User: The binder in question is a minibinder, and the surface it covers is a mostly helical patch of its target, with greasy side chains in the middle and charged ones around the edge. The target is a D-isomer specific 2-hydroxyacid dehydrogenase NAD-binding domain-containing protein from Bacteria. These are the two sequences.
Target: MYINKDIDYIKYLKDKEIVIFGAGHIGKKGYARLKGFGYCVIAFCDNDEKKQEQVLFGLKIISVEELKKLNNDQIVIILCSNYEREIRYQLYDQNIYNFISISQIDFGGGKNITMNNILHFSRNWVSLEER
Starting binder: SKEEIQKMLEENPELRSEVLQIIQIAIEEPPALSKEEKKEYSSIIGSTDDPVTAIEKILEKMKDNPEAVEEFLESLEEYFQ

Predicted structure:
């Protein structure tokens, strides 16, 4: 299992191409965070065949088979799924090791208050408009 | 207050960019919005660097479609938490 807490992933990812593994809710949140930091996201990967070949945020959702063909040393796979443990074993079985969890990346803390304030502002705007 | 939110986002450009991406996501998910409406609202985000102003403009455009307003706010809530 390729996990190293001593790596500054913020700096490490700066010149990499990113594939997000997981095209569900966690993957969409990860996309927003990674794009906010200016990282280069090139694709999503998901095991759900119904999602594969679809486009999410202008990016193709690819299978693990396609990921294996695409993968190289300039790519980092970022795991954004509740099934992270199973995905890690799957990737190991495919001889894919260049992955990290979104949870291993220290984006910095303390953002929830501002986001809650934005949500409160938005709902209050609607309430005032209806009056 | 709106001004306090705007100041905090100006001081934290990564957070501002993430919030703009979440607004983009929140436009794309509601089934009550047409494909054409989604494109229009995406152009508002692209032309506005201030997420609070973007939200105001989008809500003003969708205010006569209460189903879309509720879906948009629910999506924002989902991704902000």
């Amino acid at each position: 299992m390729y996990i190293n807490k001593d790596i500054d992933y913020i700096k490490y990812l700066k010149d990499k191409e990113i594939v997000i593994f997981g095209a569900g809710h966690i993957g969409k949140k990860g996309y927003a965070r990674l794009k906010g930091f200016g990282y280069c996201v090139i694709a999503f990967c998901d095991n759900d065949e119904k999602k594969q070949e679809q486009v999410l945020f202008g990016l193709k959702i690819i299978s693990v088979e396609e990921l294996k063909k695409l993968n190289n040393d300039q790519i980092v796979i970022i795991l954004c799924s509740n099934y992270e443990r199973e995905i890690r074993y799957q990737l190991y079985d495919q001889n894919i090791y260049n992955f990290i969890s979104i949870s291993q990346i220290d984006f910095g803390g303390g953002k929830n208050i501002t986001m809650n304030n934005i949500l409160h502002f938005s709902r209050n705007w609607v309430s005032l408009e209806e009056r | 207050s709106k001004e306090e939110i705007q100041k905090m986002l100006e001081e934290n450009p990564e957070l501002r960019s993430e919030v703009l991406q979440i607004i983009q996501i929140a436009i794309e998910e509601p089934p009550a919005l047409s494909k054409e409406e989604k494109k229009e609202y995406s152009s508002i985000i692209g032309s506005t660097d201030d997420p609070v102003t973007a939200i105001e403009k989008i809500l003003e455009k969708m205010k006569d479609n209460p189903e879309a307003v509720e879906e948009f706010l629910e999506s924002l809530e989902e991704y902000f938490q």
What does the binder meet on that surface?

Advisor: It meets two stretches of target helix. One runs from H25 to F37 and offers K28, K29, A32, R33, K35 and G36. The other runs from K111 to E129 and offers T114, M115, I118, L119, F121, R123, W125 and V126. The binder's I5, L9, L15, V19, L59, L73 and F80 lie against the greasy parts, while its E18, E29, E70 and E77 pair with target lysines and arginines. No measurements are involved: the structures and the binding effects are all computational predictions.

User: Start with helix 2 of the binder. Is V to W at position 19 deleterious to binding of the target?

Advisor: Yes, strongly deleterious by prediction. In the parent sequence, V19 sits against target M115 and I118. W19 keeps both and adds T114, but the binder's L9 and L15 lose their own contacts with T114, and E18 loses M115. The likely reason is size: tryptophan is much bulkier than valine and seems to displace its neighbours. V19 stays.

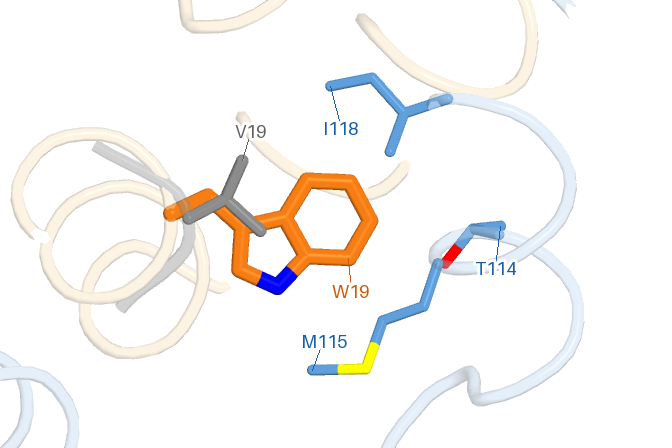
V to W at position 19 beside target T114, M115 and I118, with the old side chain in gray, the new one in orange and the target's residues in blue. In every panel, a dashed line is a polar contact in that particular model; the description keeps to bonds found in a majority of the models.

User: Next is helix 1. Does I to K at position 5 do anything to binding at all?

Advisor: Yes, it is predicted to weaken it severely. I5 packs against target N117 and I118. With lysine there, the model no longer settles on a dependable placement for the side chain, so neither contact can be counted. A plausible reason is that a charged side chain is a poor replacement for a greasy one next to I118. The parent sequence keeps I5.

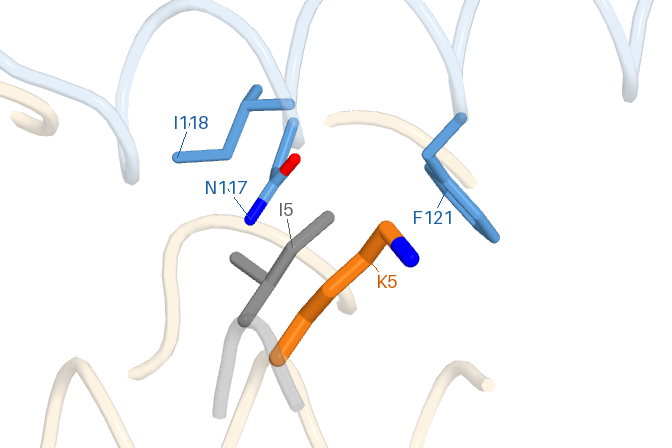
I to K at position 5, drawn with target N117, I118 and F121.

User: What's the binding verdict on S to N at position 17?

Advisor: Favorable: stronger binding is predicted, so N17 enters the parent sequence. This helix 2 residue lies over target G36, and it does so both before and after the substitution. Asparagine is larger than serine and still polar, so it may simply cover the glycine better, but the listed contacts don't show a difference that would prove it.

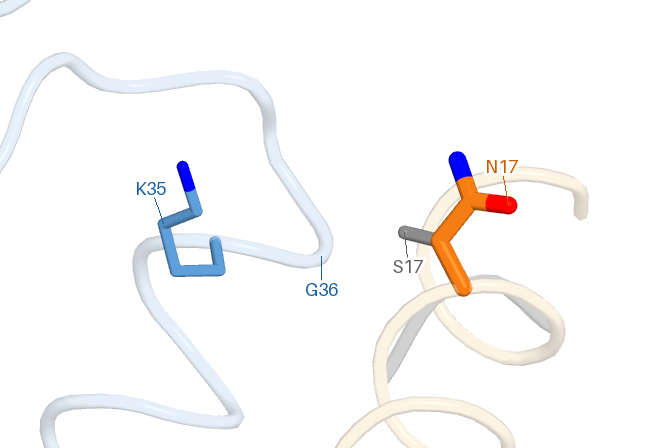
S to N at position 17, shown with target K35 and G36.

User: Now a variant with two substitutions in helix 5, E to F at position 77 and F to T at position 80. Are they deleterious to binding of the target?

Advisor: Yes, the pair is predicted to be deleterious. E77 touches target L119 and forms a salt bridge with R123; F77 keeps L119 but has no charge to offer the arginine. F80 reaches M115 and I118, while the smaller T80 reaches only M115. The binder's E70 also loses its salt bridge with R123. Lost charge pairing and lost greasy contact both look like likely causes, but the variant can't say which matters more. Both original residues remain.

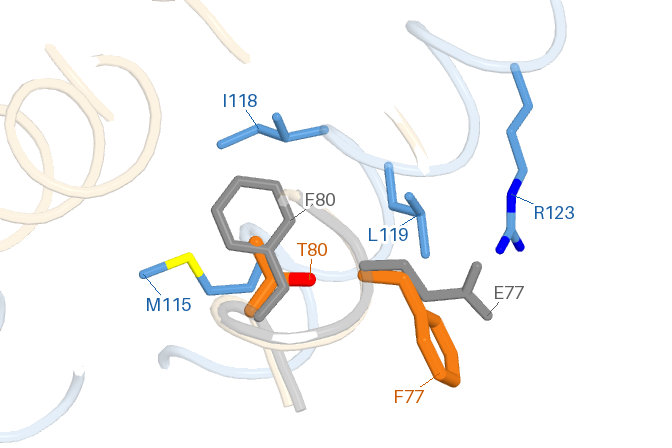
E to F at position 77 and F to T at position 80, near target M115, I118, L119 and R123.

User: Back in helix 2, do E to D at position 18 and E to A at position 28, made together, do anything to binding at all?

Advisor: Yes, they are predicted to weaken it greatly. In the parent sequence, E18 packs against target A32, R33 and M115 and forms salt bridges with R33 and K111. D18 has the same charge on a shorter side chain, and the model can't place it reliably. E28 has no steady contact with the target to lose. That points suspicion at position 18, though this pair alone doesn't isolate it. Neither substitution is kept.

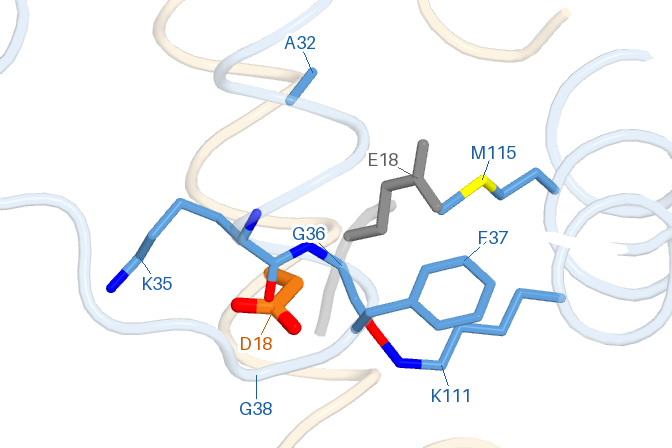
E to D at position 18, with target A32, K35, G36, F37, G38, K111 and M115.

User: Suppose position 28 keeps its acid. What's the binding verdict on E to D at position 18 together with E to D at position 28?

Advisor: Unfavorable: much weaker binding is predicted. Again D18 has no dependable placement, and the parent's contacts with A32, R33, K111 and M115 can't be counted on. D28 has no clear contact either, just like E28 before it. Two different residues at position 28 now accompany the same poor result, which fits the idea that the shorter acid at 18 is the problem. It is still an inference, because D18 hasn't been tried alone. The parent sequence is unchanged.

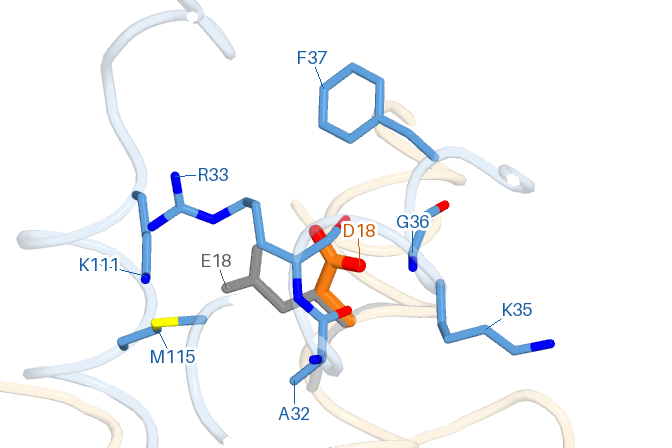
E to D at position 18, with the variant laid onto the earlier design's pose, near target A32, R33, K35, G36, F37, K111 and M115.

User: Position 80 comes up again, this time by itself. Is F to M there deleterious to binding of the target?

Advisor: No; it is predicted to be advantageous, and M80 joins N17 in the parent sequence. F80 packs against target M115 and I118. M80 holds both and adds L119, and nearby Q81 also comes to touch L119. A few contacts made by L9, L15 and L59 drop out, so the gain isn't free. Methionine is greasy and flexible, which probably suits this cluster of greasy target side chains.

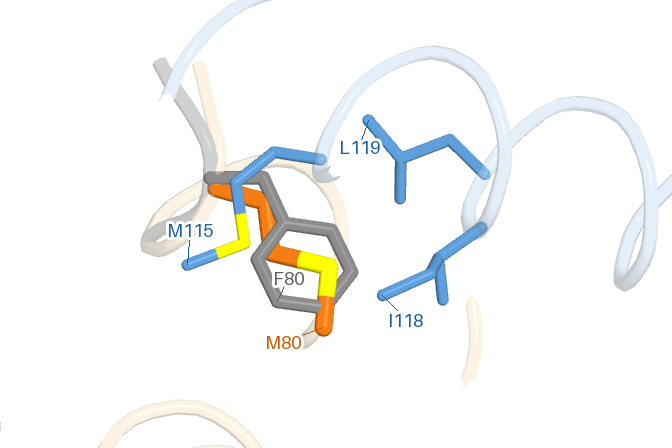
F to M at position 80 against target M115, I118 and L119.

User: Over to helix 4. Does I to N at position 55 do anything to binding at all?

Advisor: Yes, it is predicted to weaken it badly. I55 makes only light contact with target I118 and S122. N55 gains a hydrogen bond to S122, yet the binder's K63 loses its salt bridge with E129, E78 loses its hydrogen bond to H25, and Q81 loses L119. One possible reason is that a polar side chain fits poorly where a greasy one sat. The new hydrogen bond evidently doesn't compensate, and I55 stays.

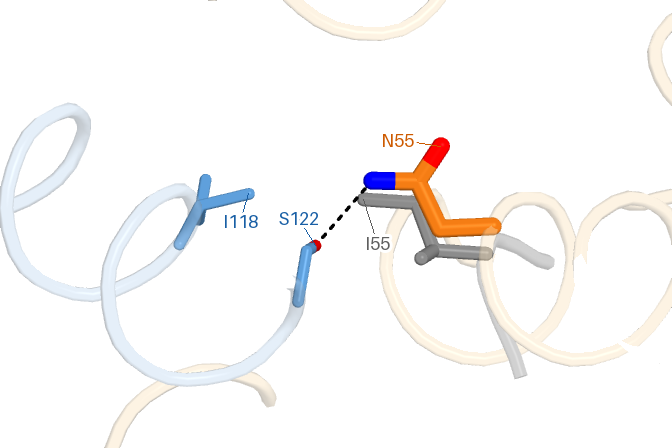
I to N at position 55, with target I118 and S122.

User: What's the binding verdict on E to L at position 14, in helix 2?

Advisor: Unfavorable: weaker binding is predicted. Both E14 and L14 pack against target F37, and N17 even gains a side-chain hydrogen bond to the backbone of G36. On paper, a greasy leucine beside an aromatic ring looks reasonable. The contacts don't explain the loss, so it is best left unexplained. E14 remains in the parent sequence.

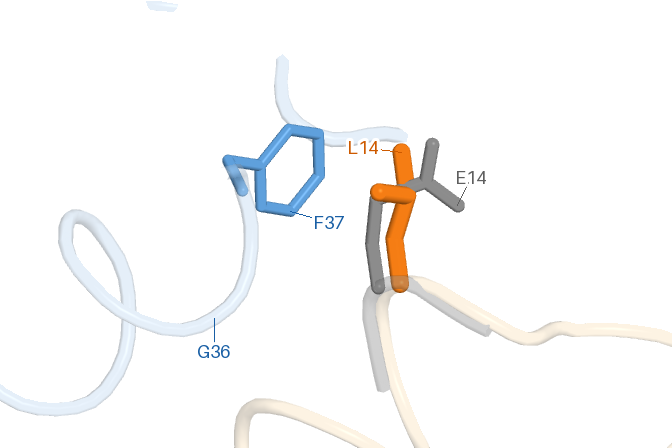
E to L at position 14, beside target G36 and F37.

User: Position 18 once more. Is E to Y there deleterious to binding of the target?

Advisor: Yes, strongly so in the prediction. Y18 still touches target A32, R33 and M115, picks up F37, and makes a hydrogen bond to R33. What it lacks is the negative charge, so the salt bridges with R33 and K111 are gone, along with the contact to K111. That loss of charge is the likeliest reason. This time the substitution stands alone, so the result belongs to position 18. E18 stays.

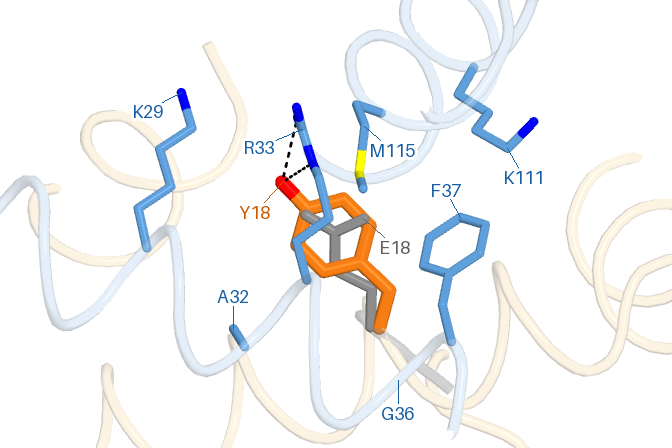
E to Y at position 18, among target K29, A32, R33, G36, F37, K111 and M115.

User: Do E to P at position 14 and E to K at position 78, made together, do anything to binding at all?

Advisor: Yes, the pair is predicted to strengthen it, and both P14 and K78 enter the parent sequence. P14 packs against target F37, as E14 does. K78, in helix 5, still packs against H25 but gives up the hydrogen bond that E78 makes there. The contacts show no gain that accounts for the improvement, and nothing here separates the two substitutions, so the credit stays with the pair.

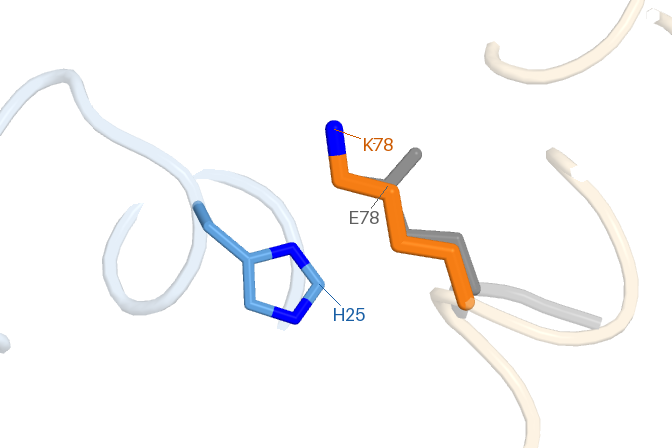
E to K at position 78, next to target H25.

User: What's the binding verdict on V to I at position 52 with Q to N at position 81?

Advisor: Indifferent: no real change is predicted. V52, in helix 4, packs against target F121, and the slightly larger I52 also reaches I118. At the binder's end, both Q81 and N81 make a hydrogen bond through their own backbone to K29, but the shorter N81 loses L119. A small gain and a small loss may cancel out. The parent sequence keeps V52 and Q81.

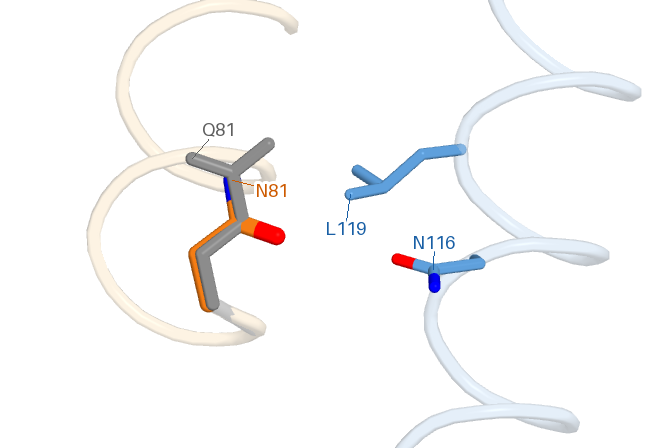
Q to N at position 81, shown with target N116 and L119.

User: Here is another pair: E to M at position 18 and I to E at position 55. Are they deleterious to binding of the target?

Advisor: Yes, predicted to be highly deleterious. M18 packs against target R33, F37, F107, K111 and M115, which is plenty of contact, but it can't form the salt bridges E18 has with R33 and K111. E55 forms a hydrogen bond to S122, as N55 does. Elsewhere, L9 loses T114, L59 loses V126 and K63 loses its packing on E129. Missing charge at 18 and added charge at 55 are both plausible causes, and the pair doesn't divide the blame. Neither is kept.

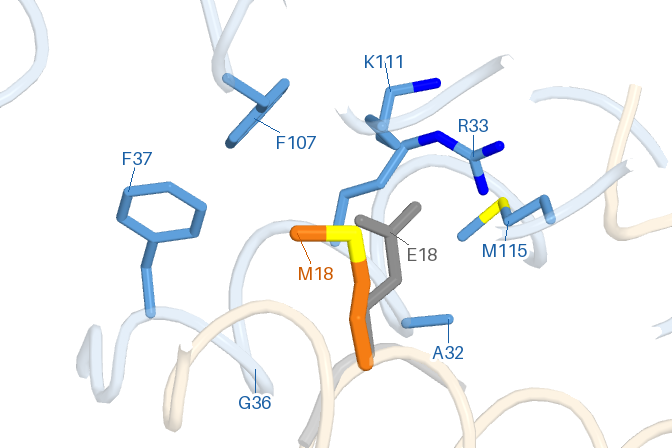
E to M at position 18, with target A32, R33, G36, F37, F107, K111 and M115.

User: Do Q to N at position 21 and Q to N at position 81, taken together, do anything to binding at all?

Advisor: Not really; the prediction is neutral. Q21, in helix 2, packs against target A32 and K35. The shorter N21 loses K35 but gains a side-chain hydrogen bond to the backbone of A32, which may balance the loss. N81 again keeps its backbone hydrogen bond to K29 and gives up L119. The parent sequence stays as it is.

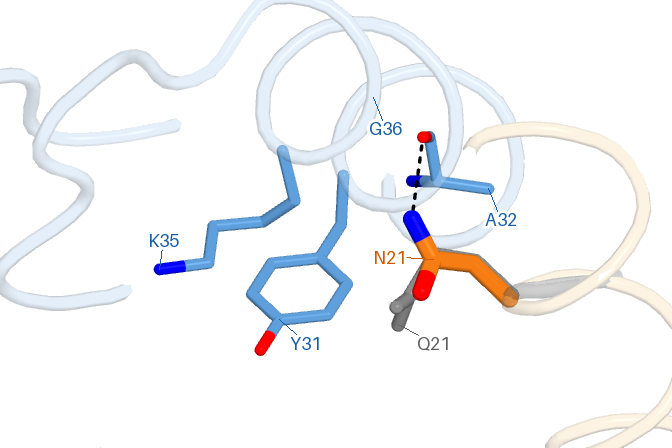
Q to N at position 21, near target Y31, A32, K35 and G36.

User: And with Q81 left alone, what's the binding verdict on Q to N at position 21?

Advisor: Indifferent: no real change is predicted. The exchange is the same, with K35 lost and the hydrogen bond to the backbone of A32 gained. Since this substitution is now isolated, position 21 itself appears to tolerate either amide. Q21 stays.

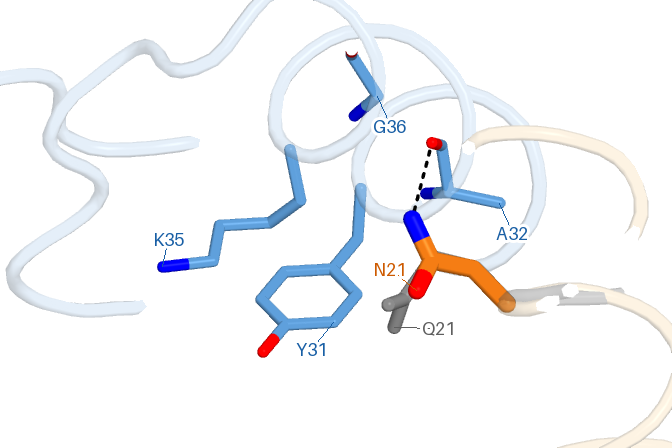
Q to N at position 21 on its own, with target Y31, A32, K35 and G36.

User: In helix 4, is E to K at position 60 deleterious to binding of the target?

Advisor: No, it is predicted to be neutral. E60 packs against target W125 but sits near E129, which carries the same negative charge. K60 keeps W125 and removes that clash of charges, and E56 gains contact with W125 as well. It looks attractive, yet no benefit is predicted, and the contacts don't say why. E60 remains.

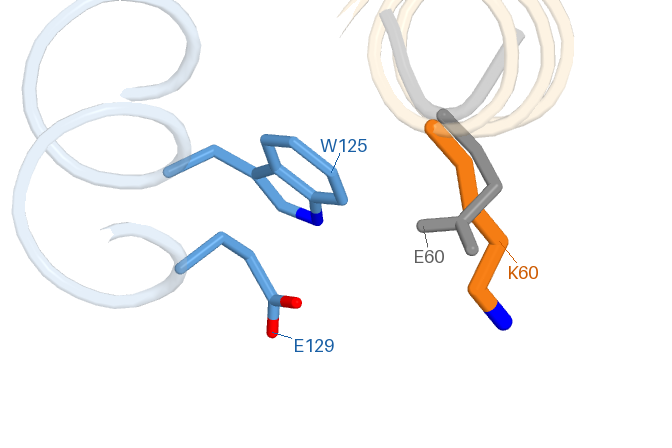
E to K at position 60, beside target W125 and E129.

User: That is the last variant. Which sequence is best overall?

Advisor: The best carries N17, M80, P14 and K78, and it is predicted to bind far better than the starting design.
Final binder: SKEEIQKMLEENPPLRNEVLQIIQIAIEEPPALSKEEKKEYSSIIGSTDDPVTAIEKILEKMKDNPEAVEEFLESLEKYMQ

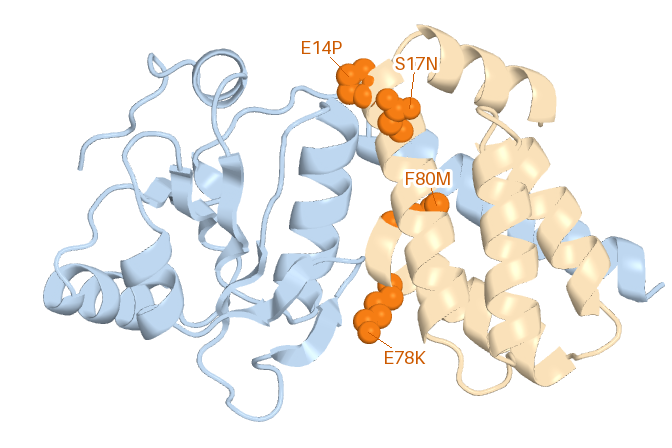
The whole final complex, with the target in pale blue, the binder in pale orange and the side chains that differ from the start as orange spheres.

User: So what does this target want from a binder?

Advisor: The predictions favor a greasy core with well-placed charges around it. Position 18 matters most clearly: it wants glutamate, long enough and negative enough to pair with target R33 and K111. Tyrosine fails there alone, and aspartate and methionine fail in pairs.

Along the target's M115, I118 and L119, position 5 should stay greasy rather than charged, position 19 should stay small, and position 80 favors methionine. Threonine at 80 does poorly, but only alongside the loss of E77, whose salt bridge with R123 also looks worth keeping. Position 55 is best left as isoleucine despite its light contact; asparagine fails there alone, and glutamate fails in a pair.

Near G36, asparagine at 17 is favored over serine. At 14, beside F37, proline does well together with lysine at 78, while leucine does not. Positions 21 and 60 tolerate the changes tried, and 52 and 81 seem to as well, though those two are tested only in pairs.

The things to avoid are oversized side chains at 19, polar ones in the greasy core, and any trade of E18's charge for extra contact. A new hydrogen bond or a longer contact list doesn't guarantee stronger predicted binding.